The target is a cyclic nucleotide-binding domain-containing protein from Pedobacter.

Target sequence: MDVENYSQKLNAFHSLSPGLKAYISTIAKKTAYKAGQTVFLTREDYNFYPLIESGSLRLMAIDKDNDEEIVIRTYNAEEFLYHFPNVMPRSRFELYVEFLEDSYLIAFSEKHYSNLLKLFPDAYLLNLSYTAWHLNIQLELLFGNNKIPDRQEHI

Starting minibinder sequence: MSDEEEELIEEILEVAEEASELIAKSNSLKASEVAEVEEEFAKLFIRLIEVIAAIKAGGFPDEFEERLNDLAAAFMPPGESEDDEFS

This is the structural model for those sequences.
Amino acid sequence: MDVENYSQKLNAFHSLSPGLKAYISTIAKKTAYKAGQTVFLTREDYNFYPLIESGSLRLMAIDKDNDEEIVIRTYNAEEFLYHFPNVMPRSRFELYVEFLEDSYLIAFSEKHYSNLLKLFPDAYLLNLSYTAWHLNIQLELLFGNNKIPDRQEHI
Amino acid sequence: MSDEEEELIEEILEVAEEASELIAKSNSLKASEVAEVEEEFAKLFIRLIEVIAAIKAGGFPDEFEERLNDLAAAFMPPGESEDDEFS
């Protein structure tokens, strides 16, 4: 079952009780997207803990100053995106997702997430591990992707 | 380097420092304390994405990349292994 796989993937971030797994299974929703489709993250209702069950996508930014489109990162099947808040601060960049092929994502809504936290306070620890993991990957992307061949710097 | 490039370098440093501190702090948080920092994590993640977007948009000179590499050396864990870590 695709929903069962979703819960098992989440369990890797933090051990989930059987009750929490069962609840996640009732609130998770699978959504189909078409190749070439774009989704603006601030307008999406089902954007919490989004797992790419199949397909692939790119996280994109539009520079509002010059309309340039920038590829931030590519995501493939079996990967999670960070769940962006529905309310984002005013920014030079607007973020969206571009699907590279027909894709299925599994996620749940912000309302369901709020209810999950009220019913299962340990879900805060899941979110902590999930967010810290994503933050660490983004730091690695920022610093660990240098194309510069020489690394020998003192001073 | 321009004033804008210097400001971006400063933002990169600030975001990296705040992120490192919050990640380290997360190791000792109780569930009841996570709600208080959850928004801070989300804001930092967004700031990191924006910084990455700005770097990729910019077409910056070699001097900027050298400054960025200097920052990376300061924030990378002390490891001798080269690029064998795939996350």
């Amino acid at each position: 079952m695709d929903v069962e796989n979703y819960s098992q993937k989440l369990n890797a971030f933090h051990s989930l009780s059987p009750g929490l797994k069962a609840y996640i299974s009732t609130i998770a929703k699978k959504t189909a997207y078409k190749a070439g489709q774009t989704v603006f993250l601030t307008r999406e209702d089902y954007n919490f803990y989004p797992l790419i069950e199949s397909g692939s996508l790119r996280l994109m930014a539009i520079d509002k100053d010059n309309d340039e489109e920038i590829v931030i990162r590519t995501y493939n099947a079996e990967e999670f995106l960070y769940h962006f808040p529905n309310v984002m601060p005013r920014s030079r960049f607007e973020l969206y997702v571009e699907f590279l092929e027909d894709s299925y994502l599994i996620a749940f809504s912000e309302k369901h997430y709020s209810n999950l936290l009220k019913l299962f306070p340990d879900a805060y620890l899941l979110n902590l591990s999930y967010t810290a993991w994503h933050l660490n990957i983004q730091l690695e992307l920022l610093f660990g992707n240098n194309k510069i061949p020489d690394r020998q710097e003192h001073i | 380097m321009s004033d804008e490039e210097e400001e971006l370098i400063e933002e990169i440093l600030e975001v990296a420092e705040e992120a490192s501190e919050l990640i380290a702090k997360s190791n000792s948080l109780k569930a009841s304390e996570v709600a208080e920092v959850e928004e801070e994590f989300a804001k930092l993640f967004i700031r990191l994405i924006e910084v990455i977007a700005a770097i990729k948009a910019g077409g910056f000179p070699d001097e900027f990349e050298e400054r960025l590499n200097d920052l990376a050396a300061a924030f990378m864990p002390p490891g001798e292994s080269e690029d064998d870590e795939f996350s």

All structures and binding changes described here are computational predictions, not experimental observations.

## Position 29

The first mutant has alanine in place of Leu29, a binder loop residue that rests against target Leu128. The mutation is expected to leave affinity intact, and the starting design remains the running best. The binder shifts: the Ala29 backbone hydrogen-bonds to target Tyr124, and binder Val37 reaches Leu128, which may offset the lost packing.

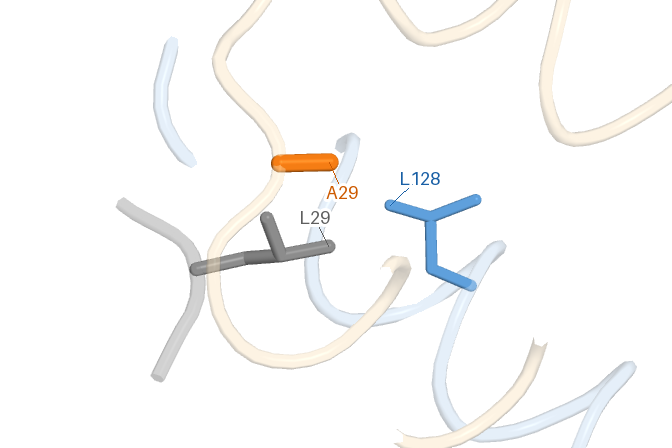
Alanine in place of Leu29 near target Leu128, with the old side chain gray, the new one orange and the target blue. Only one of the repeated predictions is pictured each time, with dashes for its possible hydrogen bonds; only those that persist from model to model count as bonds in the text.

## Positions 46, 50 and 51

Binder helix 2 receives leucine in place of Ile46, aspartate in place of Glu50 and isoleucine in place of Val51. Ile46 packs against target Phe84 and Met88, Glu50 hydrogen-bonds to Ser91 and touches Phe93, and Val51 grazes Leu142. Predicted binding holds steady, and the mutations are not kept. Asp50 preserves both interactions, while Leu46 makes only light contact and Ile51 nothing lasting.

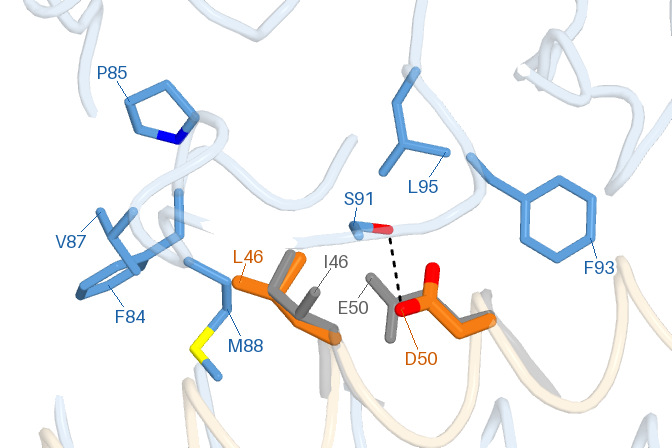
Leucine in place of Ile46 and aspartate in place of Glu50, with target Phe84, Met88, Ser91 and Phe93.

## Position 72

Glycine in place of Ala72 removes a methyl group in binder helix 3 that contacts target Phe143. This mutant's modelled binding parallels the running best, which stays unchanged. Gly72 only brushes Phe143, but binder Leu71 now packs against the ring and probably compensates.

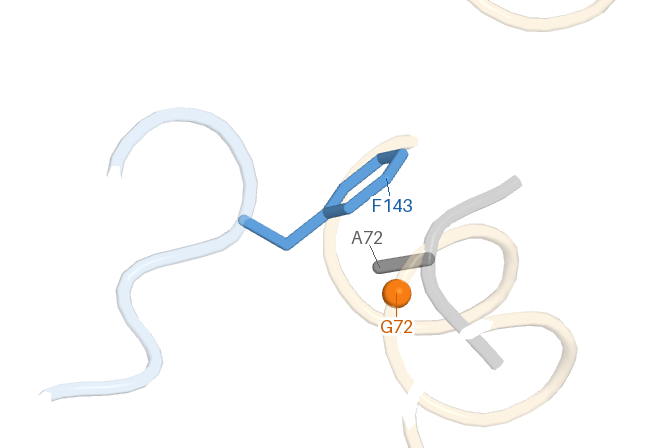
Glycine in place of Ala72, beside target Phe143.

## Positions 16, 49 and 51

This mutant combines phenylalanine in place of Ala16, tyrosine in place of Ile49 and leucine in place of Val51. Ala16, in helix 1, touches target Phe143; Ile49 sits against Ile72, Leu95 and Gln138; Val51 grazes Leu142. The mutant is predicted to bind less strongly and is dropped. Phe16 meets target Leu139, Tyr49 reaches Leu59 and hydrogen-bonds to Gln138, and Leu51 has no stable partner. The binder moves and its Ile12 leaves Phe143, suggesting that the added bulk fits poorly.

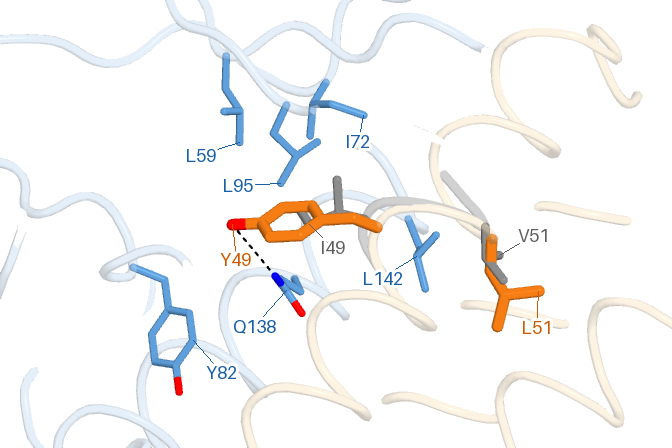
Tyrosine in place of Ile49 and leucine in place of Val51, with target Leu59, Ile72, Leu95, Gln138 and Leu142.

## Position 48, aspartate

The binder is altered by aspartate in place of Leu48, a helix 2 residue lying against target Gln138 and Leu139. Its predicted grip is greatly loosened, and the mutation is rejected. No reliable bound structure emerges. Burying a charge against this largely nonpolar surface is probably costly.

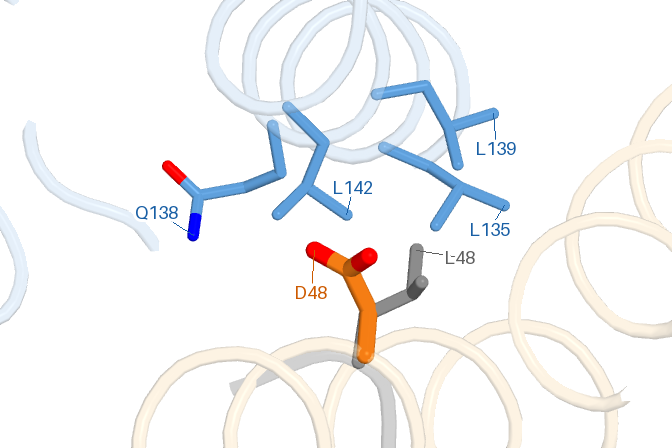
Aspartate in place of Leu48, with target Leu135, Gln138, Leu139 and Leu142.

## Position 48, phenylalanine

Phenylalanine in place of Leu48 brings an aromatic ring to the same site beside target Gln138 and Leu139. Bearing this mutation, the binder is expected to bind far less strongly, so leucine stays. Its placement is again uncertain. Hydrophobicity alone seems insufficient, and the ring may be too large.

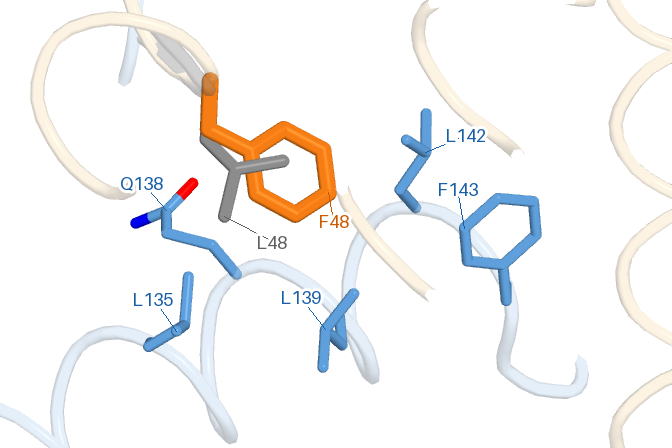
Phenylalanine in place of Leu48, with target Leu135, Gln138, Leu139 and Leu142.

## Positions 50, 57 and 75

The binder takes leucine in place of Glu50, glutamate in place of Ala57 and serine in place of Phe75. The original residues contact target Ser91 and Phe93, Ile70, and Phe143, respectively. The combination is expected to lower affinity sharply and is discarded. Leu50 cannot form the Ser91 hydrogen bond, and Ser75 loses Phe143. Glu57 gains a salt bridge to target Arg92 and a hydrogen bond to Asn66, but approaches the like charges of Asp63 and Glu68. Any of the three mutations could be responsible.

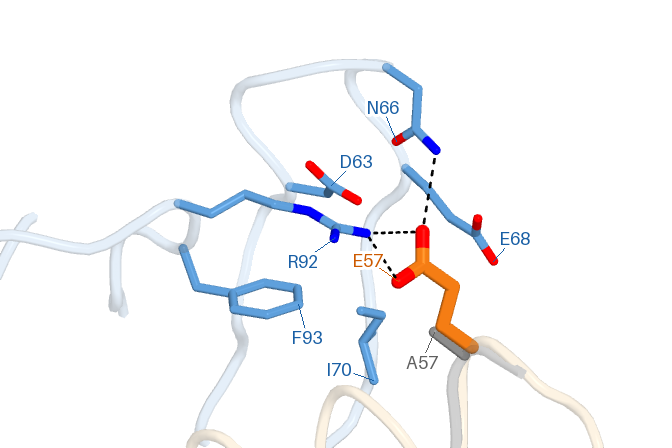
Glutamate in place of Ala57, with target Asp63, Asn66, Glu68, Ile70 and Arg92.

## Position 42

Valine in place of Ala42 enlarges a helix 2 residue that lightly touches target Tyr82. Computed binding holds steady, and the running best is retained. Val42 packs against target Pro85 while binder Ile49 loses Gln138, apparently an even exchange.

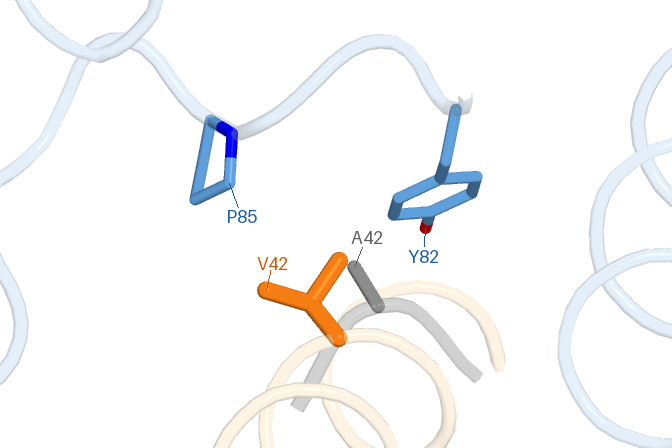
Valine in place of Ala42, with target Tyr82 and Pro85.

## Positions 19, 48, 56 and 71

This mutant has threonine in place of Ala19, phenylalanine in place of Leu48, methionine in place of Lys56 and threonine in place of Leu71. Ala19 contacts target Leu135, Leu48 contacts Gln138 and Leu139, and Leu71 skims Phe143. Lys56 lies along target Ile70 and hydrogen-bonds to the backbone of Val71 and Ile72. Predicted binding falls far short of the running best, and the set is abandoned. No dependable complex is obtained. Phe48 alone has that effect, so little can be concluded about the others.

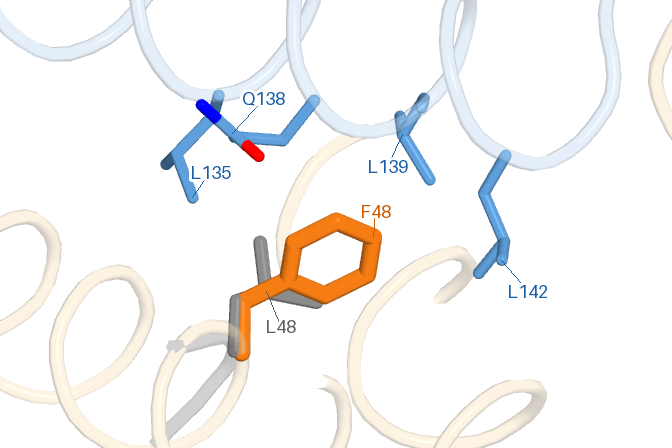
Phenylalanine in place of Leu48, near target Leu135, Gln138, Leu139 and Leu142.

## Position 48, isoleucine

Isoleucine in place of Leu48 changes the branching of the side chain facing target Gln138 and Leu139. In the model, this mutant seems to bind more strongly, and it becomes the running best. Ile48 keeps both contacts and adds Leu142. Taken with the aspartate and phenylalanine results, this suggests a snug site suited to a medium-sized aliphatic group.

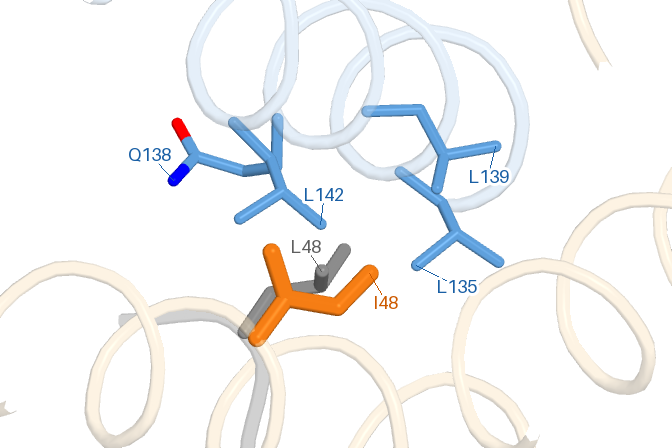
Isoleucine in place of Leu48, with target Gln138, Leu139 and Leu142.

## Positions 38, 68 and 85

The binder is altered by asparagine in place of Glu38, arginine in place of Leu68 and valine in place of Glu85. Glu38, in helix 2, hydrogen-bonds to target Tyr113 and Asn127, Leu68 packs against Phe143, and the loop residue Glu85 has no steady partner. The predicted grip is much loosened, and the mutant is set aside. Asn38 keeps only the Asn127 bond, Val85 stays free, and binder Ile48 loses Leu142. Arg68 still touches Phe143, but its charge may suit that nonpolar patch poorly.

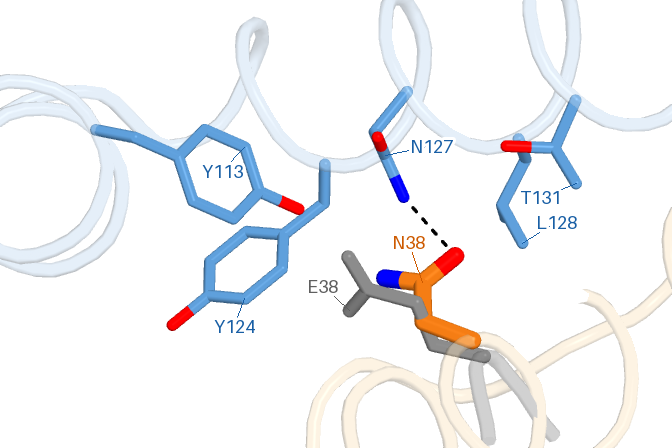
Asparagine in place of Glu38, with target Tyr113 and Asn127.

## Positions 16, 41 and 79

The mutations here are isoleucine in place of Ala16, leucine in place of Phe41 and arginine in place of Gly79. Ala16 touches target Phe143, Phe41 spans Leu128, Thr131, Ala132 and Leu135, and Gly79 lies in a loop without lasting contact. The binder is predicted to bind more strongly, and all three carry forward. Ile16 offers Phe143 a larger nonpolar surface, Leu41 packs only against Ala132, and Arg79 remains unengaged. Binder Glu38 gains target Leu128 and a hydrogen bond to Thr131, perhaps because the smaller Leu41 lets helix 2 settle differently.

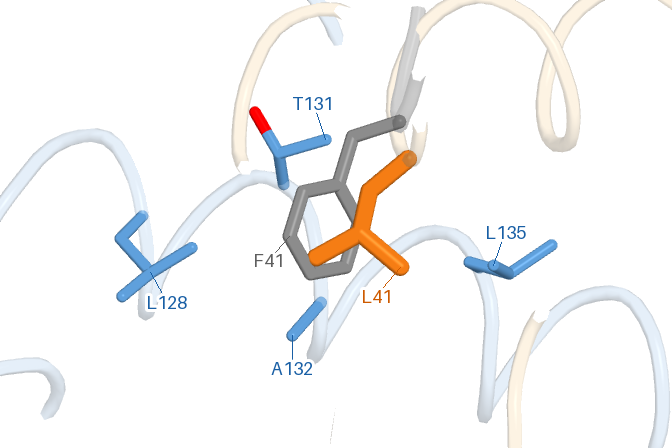
Leucine in place of Phe41, with target Leu128, Thr131, Ala132 and Leu135.

## Positions 31, 38, 85 and 87

This mutant carries proline in place of Ala31, asparagine in place of Glu38, valine in place of Glu85 and tryptophan in place of Ser87. Ala31 and Glu85 currently lack steady contacts, Glu38 hydrogen-bonds to target Tyr82, Asn127 and Thr131, and Ser87 grazes target Ala12 and Phe13. The set is expected to raise affinity and becomes the running best.

Pro31, near the start of helix 2 where proline is usually tolerated, packs against target Pro121 and Leu125. Asn38 bonds to the backbone of Tyr124 and Leu128, Trp87 rests on Asn136, and Val85 stays free. No mutation is isolated, but the reappearance of Asn38 and Val85 casts suspicion on Arg68 in the earlier mutant, although the backgrounds differ.

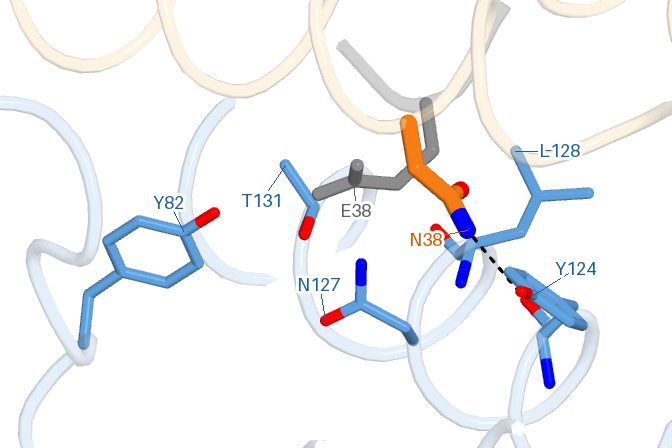
Asparagine in place of Glu38, with target Tyr82, Tyr124, Asn127, Leu128 and Thr131.

## Positions 23, 31 and 54

The binder receives tyrosine in place of Ile23, methionine in place of Pro31 and glutamate in place of Ala54. Ile23 brushes target Ala132, Pro31 contacts Pro121 and Leu125, and Ala54 touches Phe93. Modelled binding declines, and the mutations are dropped. Met31 and Glu54 keep the same partners, Tyr23 packs against Leu128 and Ala132, and binder Arg79 gains a salt bridge to target Glu140. These contacts do not explain the decline.

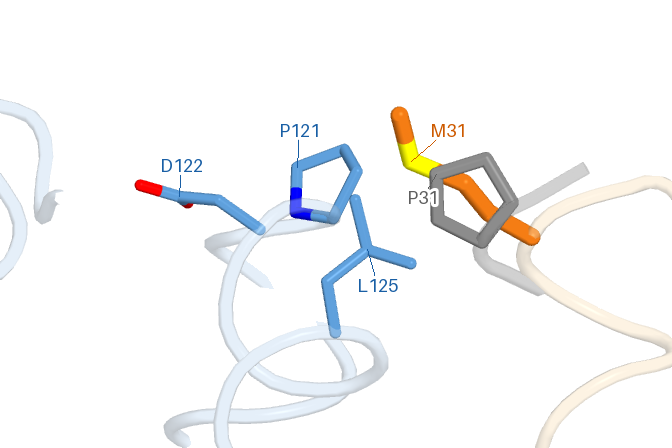
Methionine in place of Pro31, with target Pro121 and Leu125.

## Position 41

Phenylalanine in place of Leu41, which now rests on target Thr131, restores the starting residue. Predicted binding falls well below the running best, so leucine is kept. The ring regains Leu128, Ala132 and Leu135, but the binder shifts, pulling Pro31 off target Pro121 and Leu125, and Ile16 off Leu139. In this background, local bulk appears to cost packing elsewhere.

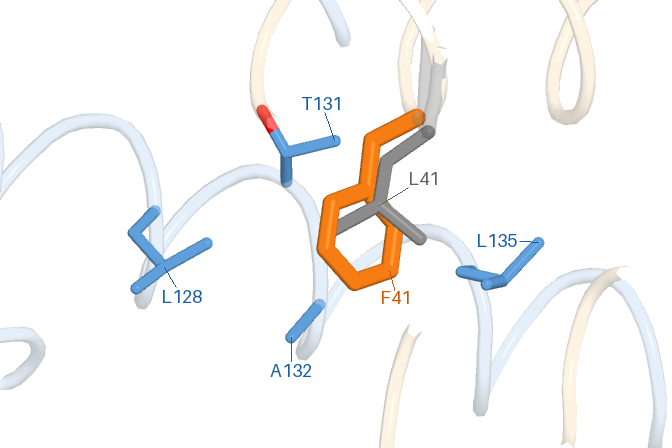
Phenylalanine in place of Leu41, with target Leu128, Thr131, Ala132 and Leu135.

## Positions 44, 49 and 65

This mutant has phenylalanine in place of Leu44, leucine in place of Ile49 and aspartate in place of Glu65. Leu44 and Glu65 lightly touch target Leu135 and Asn146, respectively, while Ile49 contacts Ile72, Leu95 and Gln138. The computed result is weaker binding, and the running best stands. Leu49 adds target Leu59, and Asp65 changes little. Phe44 packs against Leu135 as binder Ile48 loses it, so crowding is a possible cause.

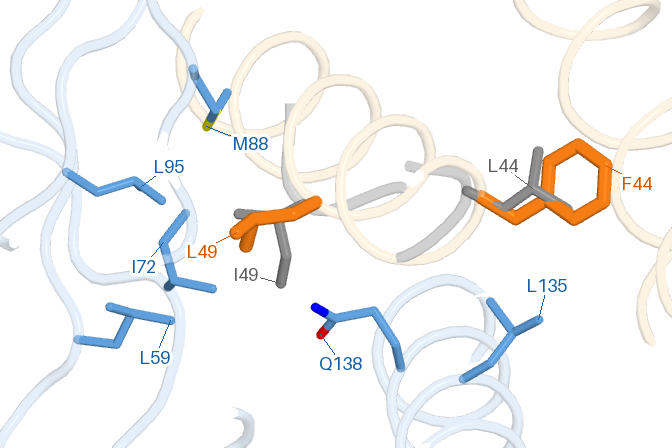
Leucine in place of Ile49 and phenylalanine in place of Leu44, with target Leu59, Ile72, Leu95, Leu135 and Gln138.

## Position 19

The binder is altered by leucine in place of Ala19, a helix 1 residue just touching target Leu135. Its predicted grip is greatly loosened, and alanine stays. Leu19 reaches target Leu139, but the binder shifts and its Ile16 loses both Leu139 and Phe143. The larger side chain probably displaces a better-placed neighbor.

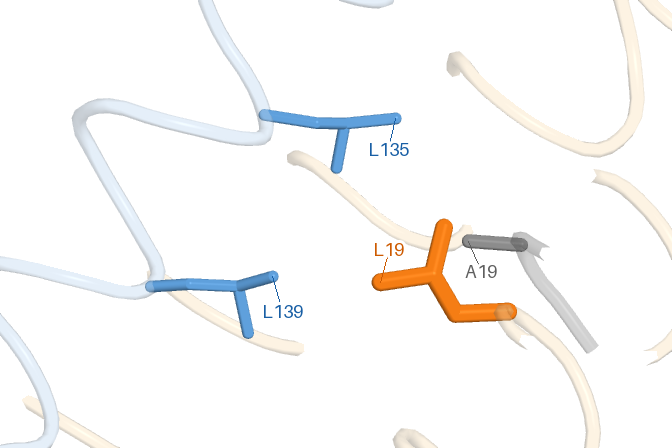
Leucine in place of Ala19, with target Leu135 and Leu139.

## What the predictions favor

The best design overall carries Ile16, Pro31, Asn38, Leu41, Ile48, Arg79, Val85 and Trp87. It has a confidently modelled interface and is predicted to bind far better than the start.

Final sequence: MSDEEEELIEEILEVIEEASELIAKSNSLKPSEVAEVNEELAKLFIRIIEVIAAIKAGGFPDEFEERLNDLAAAFMPPRESEDDVFW

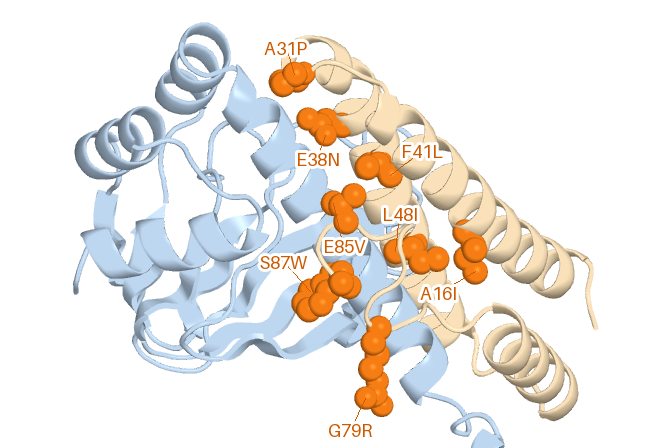
The final complex, with the target pale blue, the binder pale orange and side chains that differ from the start as orange spheres.

The predictions favor closely fitted nonpolar packing, carried mainly by binder helix 2. Isoleucine suits position 48, against target Leu135, Leu139 and Leu142, and leucine suits position 41, against Thr131. Binder Phe45, Ile46 and Ile49 cover target Tyr82, Phe84, Met88, Ile72 and Leu95, although Phe45 is never varied. Binder Ile12, Ile16, Leu68, Leu71 and Ala72 give target Phe143 a nonpolar surround.

Polar anchors come from binder Asn38 and Lys56, which bond to the target backbone, and from an acidic residue at position 50, which bonds to target Ser91. Binder Pro31 and Trp87 add packing, though their individual value is unresolved.

The clearest things to avoid are aspartate or phenylalanine at binder position 48, phenylalanine at 41 in the final background, and leucine at 19. Charges at 57 and 68 are suspect, on evidence from combined mutations only. Larger side chains are disfavored where their new contacts come at the expense of existing packing.